The site poses a problem of covering a long, largely apolar surface while satisfying the polar groups scattered along it. The target is the large ribosomal subunit protein uL10 from Chloroflexus aurantiacus, and the binder is a 70-residue minibinder of two helices. All structures and outcomes described here are computed predictions, untested by experiment.

Target sequence: MPTPRKIETVSTLTEKLNRAQLVVVADYRGDGKGMSVADMTELRRKLREHGGEVVVAKNTLLKIAAHNTGHEALDPLLAGPTAVTLGYDDVSKVAKALLDYLKSGNKSFTVRGALLGNTLLPADALEQVTKLPSREQALAQVVGGIAAPVSGVVGVLNAAISNVLYVLQARIDQLQPQGETA

Starting binder sequence: SLSERVEDLFEKIEKAEKEVAFLFLMMKEMFEGEGEVHKMLDKNEEKYQKELEELRERLEDIREKVEKLQ

Predicted complex (target, then binder):
Amino acid sequence: MPTPRKIETVSTLTEKLNRAQLVVVADYRGDGKGMSVADMTELRRKLREHGGEVVVAKNTLLKIAAHNTGHEALDPLLAGPTAVTLGYDDVSKVAKALLDYLKSGNKSFTVRGALLGNTLLPADALEQVTKLPSREQALAQVVGGIAAPVSGVVGVLNAAISNVLYVLQARIDQLQPQGETA
Amino acid sequence: SLSERVEDLFEKIEKAEKEVAFLFLMMKEMFEGEGEVHKMLDKNEEKYQKELEELRERLEDIREKVEKLQ
């Protein structure tokens, strides 16, 4: 029979998972020592700036809450010392805040993976989540027929291919110096 | 080498194709249940995937010419 505290914890986690659009699952003892109180406090502060939060909970309770909300896809990620970062509204900024924190060299916190809506993401896909526009920006981009992160990648590729063509043509001219200027 | 640069660019195009698919899939998650927005997202994705396919075709032509020089 679960204790009243466990029942309350599952209820709270269920409510949070039901609201969350982004759920990032991490190991908070990635270096074997775990996050200090100061480290966890700083991470919570940075996430709160963008409406996100981080919760440490037992995997058994997290699994119950995930199943209550139809997020069973989280099950493979719920092993070992688990912290869950929740993004509710501005998921790209929450993801960026988390990644910026990790890039500052904190080795206690290691991402295992994430769930965005109903889609399970590997840990290395979190960088791409930071590129997502806000809902309002996404709608404006769709109406205008532009997705800025994508057009940049296409432009860089176009320039790189054009450069290769230029080099190729110069080599062809070097081997066949007959025409006028090339 | 020029052949190595060409193969590297093919890999980058494939990566870009996956990144485009990922971003549009995630944007569709933001608008769950909004079929008109999904149609617009699909059309925009198709545009960029078509641009990437055109780049792939250009790079294939370049690869063929590079192979003739070797």

Every swap is in the binder, and residues numbered above 100 belong to the target. Each variant is made from, and compared with, the best design so far, called the parent.

The first variant carries L25R and L55M, which appear in the model to leave binding about the same. Position 25 makes no lasting contact as either residue. Met55, in the second helix, keeps the leucine's contacts with target Leu157, Asn158 and Ile161 and adds Val154, without evident net benefit. The starting design remains the parent.

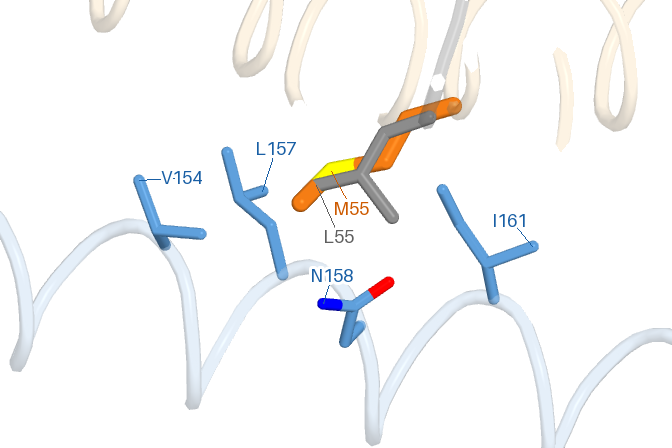
L55M beside target Val154, Leu157, Asn158 and Ile161, with the old side chain gray, the new one orange and target residues blue. In every panel, a dashed line is a polar contact in that particular model; some don't hold up in repeat predictions, and the text doesn't count them.

Under L9F and M40F, the predicted interface becomes far weaker, and no reliable placement of the binder emerges. In the parent, Leu9 rests on target Ala160, Ile161 and Val164, and Met40 on Val142 and Val143. A rigid ring may be too bulky at either site.

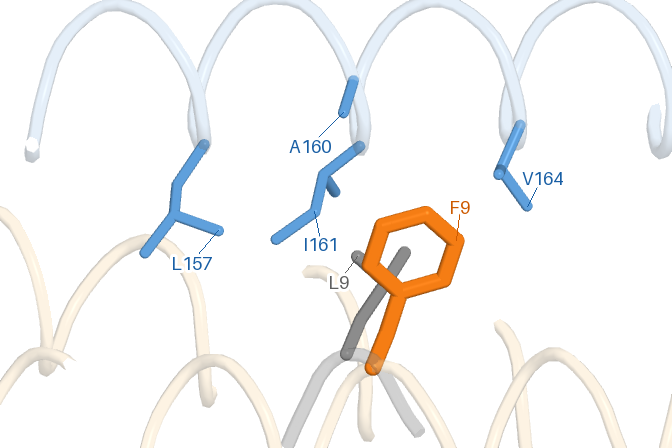
L9F with target Leu157, Ala160, Ile161 and Val164.

The binder with L23Y, M40A and N44L is predicted to outbind the parent, and replaces it. Leu23, in the first helix, meets only target Pro149, whereas Tyr23 lies against Leu132, Pro133 and Val150 and hydrogen-bonds to Gln141. Ala40 nearly withdraws from the target, and Leu44 trades a hydrogen bond to the Val142 backbone for packing along Gly145 and Ile146. Broader apolar coverage plausibly helps, though the swaps are not tested separately.

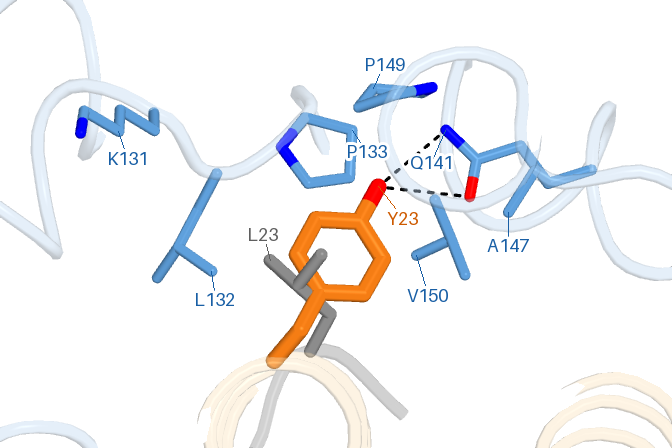
L23Y with target Leu132, Pro133, Gln141, Pro149 and Val150.

The binder is next changed by V6D, L41Y and E51M, and a severe impairment is predicted, leaving its position uncertain. The parent's Leu41 contacts target Val142, while Val6 and Glu51 only graze Val164 and Val154. A charge at position 6, beside an apolar surface, is one possible cause.

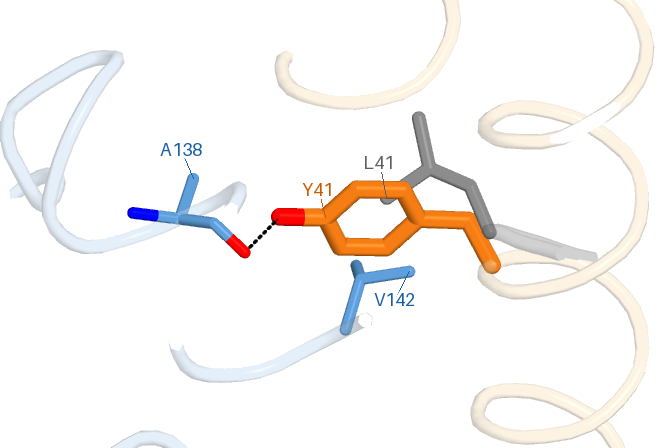
L41Y with target Ala138 and Val142.

With F22N, M27Y and E29N, predicted binding improves, and this variant becomes the parent. Tyr27 keeps the methionine's contacts with target Pro133 and Ala138, adds Leu132, Val142 and Ala147, and takes over the Gln141 hydrogen bond from Tyr23. A ring tipped with a hydroxyl seems well matched to this apolar patch and its lone amide. Asn22 gives up packing on Leu121 but hydrogen-bonds to Gln128, while Asn29 loses the glutamate's bonds to Asn118 and Thr119.

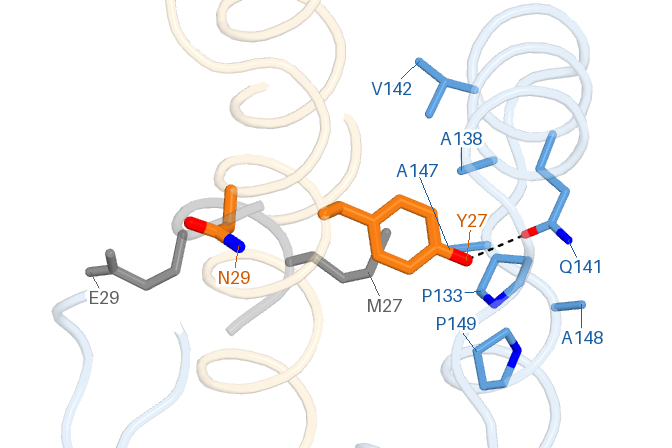
M27Y and E29N, with target Pro133, Ala138, Gln141, Val142 and Ala147.

If the binder takes on M26Q, F31D and L55W, its engagement is expected to be greatly impaired, and the model settles on no trustworthy arrangement. Met26 normally sits among target Leu116, Leu121, Gln128, Val129 and Leu132, and Phe31, in the binder's loop, covers Arg135, Ala138 and Leu139. Polar replacements probably suit these greasy sites poorly, and tryptophan may crowd the helix around target Asn158.

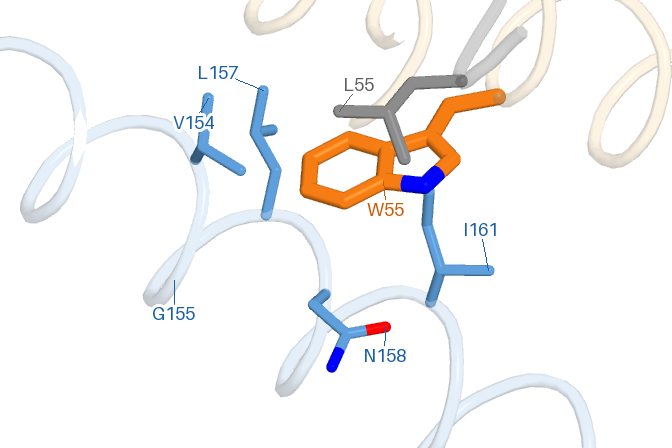
L55W with target Val154, Leu157, Asn158 and Ile161.

The modeled combination of Y23T, Y27P and M30T appears to impair binding heavily. Thr23 retains only target Val150, Pro27 loses all the tyrosine's steady contacts, and Thr30 releases Leu132 and Arg135. The binder shifts, and its hydrogen bonds to Gln128 disappear. Short side chains presumably cannot span the gap, and proline may also distort the first helix.

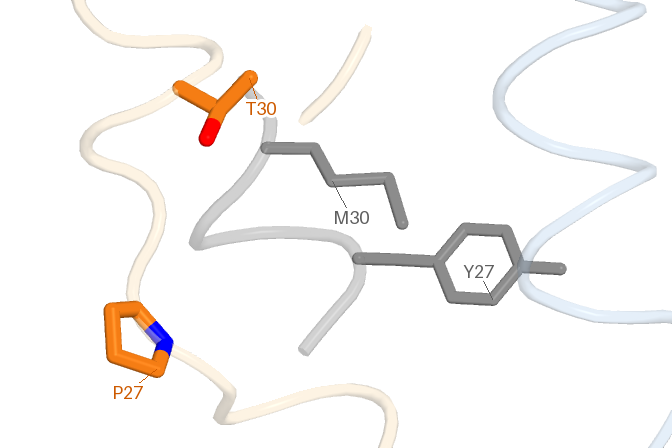
Y27P and M30T, with the old binder superimposed on the new pose and no target residue near enough to draw.

Under L41F and Y48E, the computed interface becomes weaker. Phe41 adds target Ala138 to its Val142 contact, but Tyr27 loses Val142. Glu48 still touches Val150, yet lacks the tyrosine's hydrogen bonds to Ser151 and the Ala147 backbone, which may outweigh the added packing.

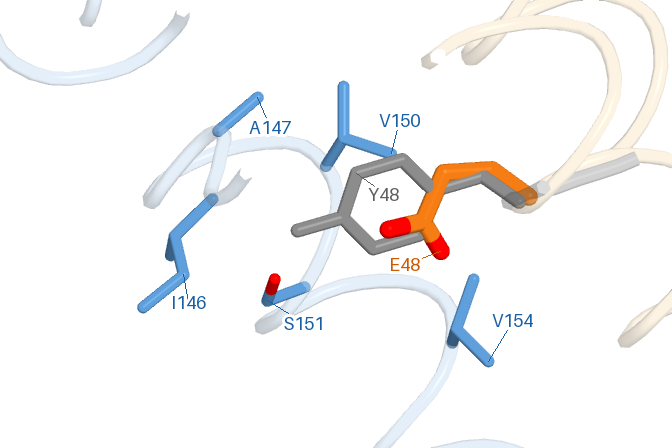
Y48E with target Ala147, Val150 and Ser151.

The binder with Y27V, F31L and L69M is predicted to underperform the parent. Val27 reaches only target Pro133 and Leu31 only Arg135, so removing the rings uncovers much of the neighboring apolar surface. Tyr23 recovers the Gln141 bond, and Met69, near the binder's end, extends from Ile172 to Leu168 and Arg171, but these gains seem insufficient.

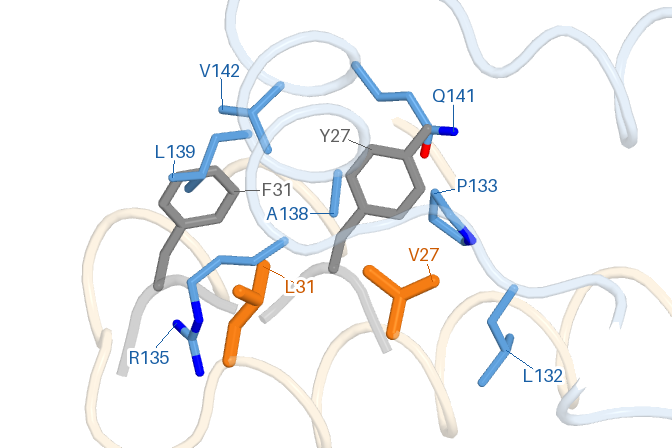
Y27V and F31L with target Pro133, Arg135, Ala138, Leu139, Gln141 and Val142.

The binder is changed by M26W and R58Y, and the predicted consequence is impairment. Trp26 contacts the same target residues as methionine, so its bulk buys no new partners, and Met30 loses Leu132. Tyr58 leans on Ile161 and Leu165 in place of the arginine's hydrogen bonds to Asn158 and Ser162, possibly an unfavorable trade.

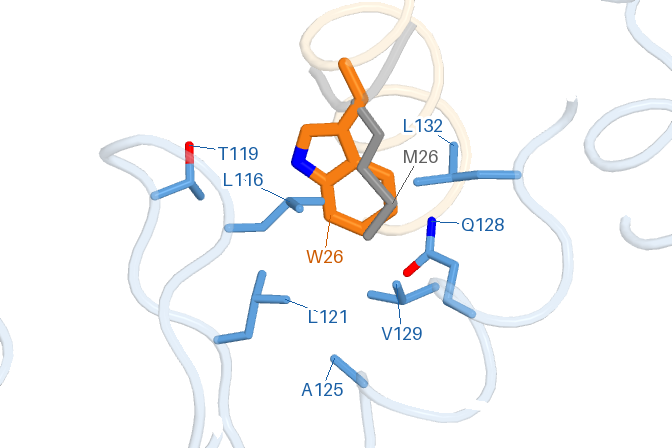
M26W with target Leu116, Leu121, Gln128, Val129 and Leu132.

For K12R, Y27Q and L52Y, predicted binding deteriorates sharply. The binder moves, and Gln27 meets only target Ile146, suggesting that hydrogen-bonding capacity cannot stand in for the ring. Arg12 settles against Leu157, but Tyr52 merely brushes Val154, where leucine makes firm contact, and the bonds to Gln128 are lost.

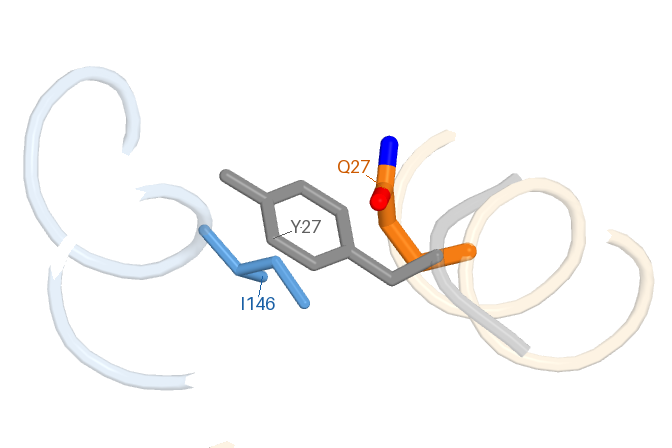
Y27Q with target Ile146, the old binder superimposed on the new pose.

If the binder takes on Y23L, V37A and I62R, its engagement will likely be impaired. Leu23 keeps target Gln128, Pro149 and Val150 but falls short of Leu132, and Ala37 drops a marginal contact with Leu139. Arg62 preserves the packing on Leu165 and Leu168 and bonds to Gln169, while Arg5 loses Asn163 and Val164. The smaller residue at position 23 may contribute to the decline.

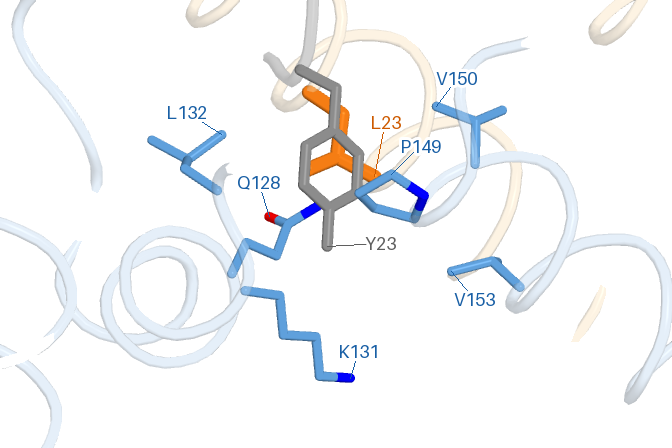
Y23L with target Gln128, Leu132, Pro149 and Val150.

Modeled together, L9A, Y27I and R58E appear to weaken binding greatly. Ala9 forfeits most of the leucine's packing, Ile27 holds only target Pro133 and Ala138, and Glu58 makes neither of the arginine's hydrogen bonds. Tyr23 again picks up Gln141, but the losses span both binder helices.

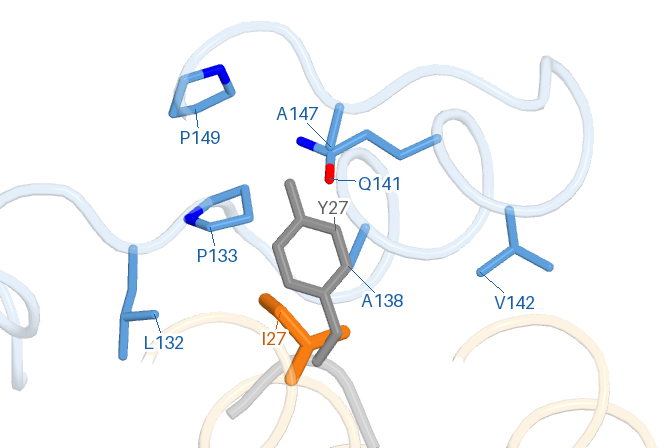
Y27I with target Pro133, Ala138, Gln141, Val142 and Ala147.

Under E19Q and L55M, the predicted interface becomes stronger, and this variant is the new parent. Gln19 contacts target Gln128 just as glutamate does, including a backbone hydrogen bond. Met55 again adds Val154, and Asn29 now rests on Leu116. Since L55M brings no net gain alongside L25R in the starting design, the benefit may depend on context or on neutralizing position 19; the contacts do not decide.

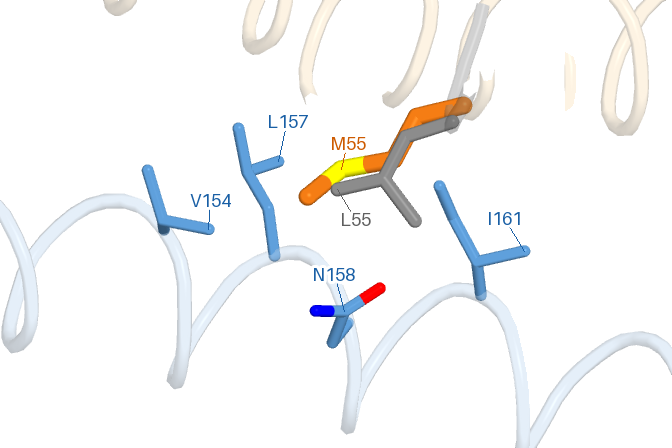
L55M with target Val154, Leu157, Asn158 and Ile161.

The binder with F31M, M55L and I62T is predicted to fall far below the parent, and cannot be placed with confidence. Leu55 is tolerated in earlier parents, so suspicion falls on losing the Phe31 ring over target Ala138 and Leu139, or on putting a small polar residue opposite Leu165.

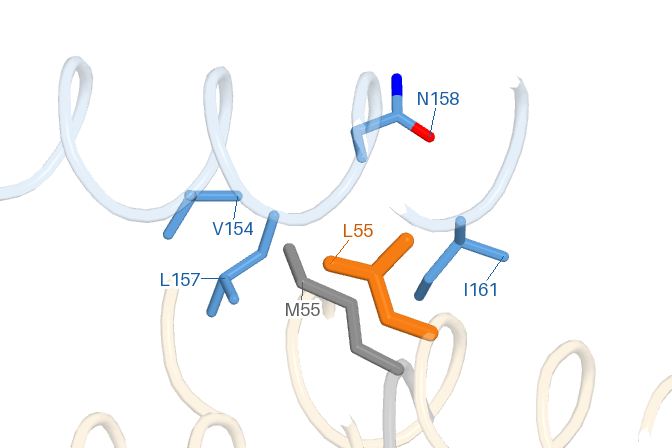
M55L with target Val154, Leu157, Asn158 and Ile161.

The binder is changed by K18E, Y23I and M26V, and a large impairment is predicted, again without a dependable complex. Lys18 has no regular target partner, whereas Tyr23 and Met26 both contact Gln128 and Leu132. Shorter, beta-branched replacements may underfill this region and favor the helix less.

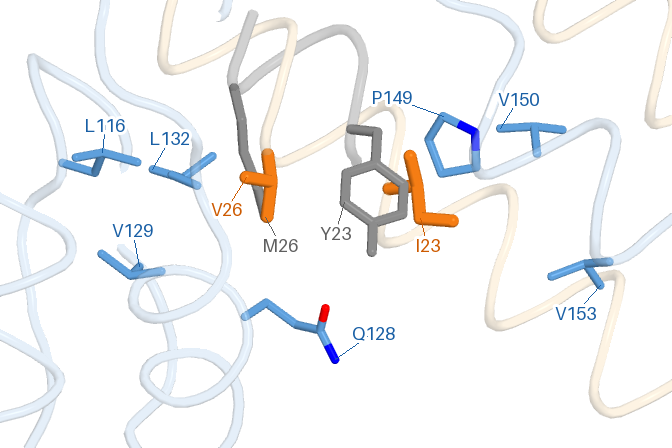
M26V and Y23I with target Leu116, Gln128, Val129, Leu132, Pro149 and Val150.

With I13T, Y27L and L69I, predicted binding deteriorates steeply. Thr13 still contacts target Leu157, and Ile69 exchanges Ile172 for Leu175. Leu27 keeps only Pro133, probably the main loss, and as Tyr23 turns to Gln141, it and Asn22 both let go of Gln128.

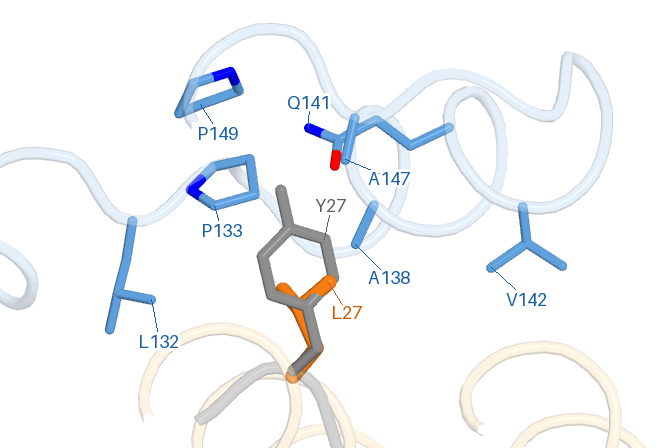
Y27L with target Pro133, Ala138, Gln141, Val142 and Ala147.

The best design overall carries E19Q, F22N, L23Y, M27Y, E29N, M40A, N44L and L55M. It has a confidently modeled interface and is predicted to bind far better than the starting design.

Final binder sequence: SLSERVEDLFEKIEKAEKQVANYFLMYKNMFEGEGEVHKALDKLEEKYQKELEEMRERLEDIREKVEKLQ

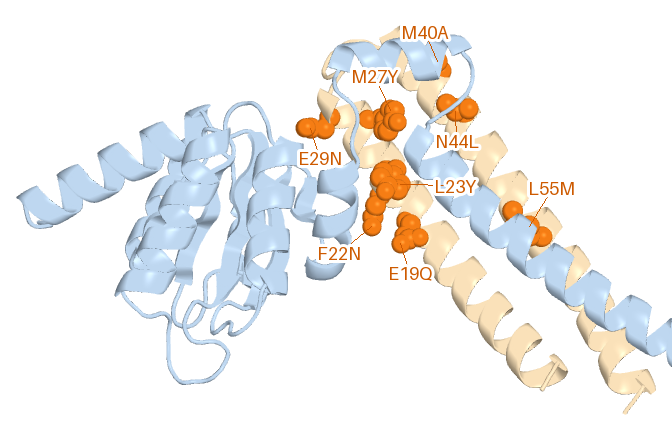
The final complex, with the target pale blue, the binder pale orange and side chains that differ from the start as orange spheres.

The predictions favor a first helix that presents tyrosines at positions 23 and 27, covering target Leu132, Val142, Pro149 and Val150, with a hydroxyl for Gln141. Around them, they favor flexible Met26 and Met30, aromatic Phe31, and an amide at position 22 for Gln128. Along the target's long helix, the preferred partners are medium-sized apolar side chains at positions 9, 52, 55 and 62, with Tyr48 and Arg58 supplying hydrogen bonds to Ser151 and Asn158. Because swaps always come in groups, these individual preferences are inferred. The changes to avoid are smaller residues at 23, 26, 27 and 31, acidic replacements at 31, 48 and 58, and bulky rings in place of the aliphatic side chains at 9, 26, 41, 52 and 55.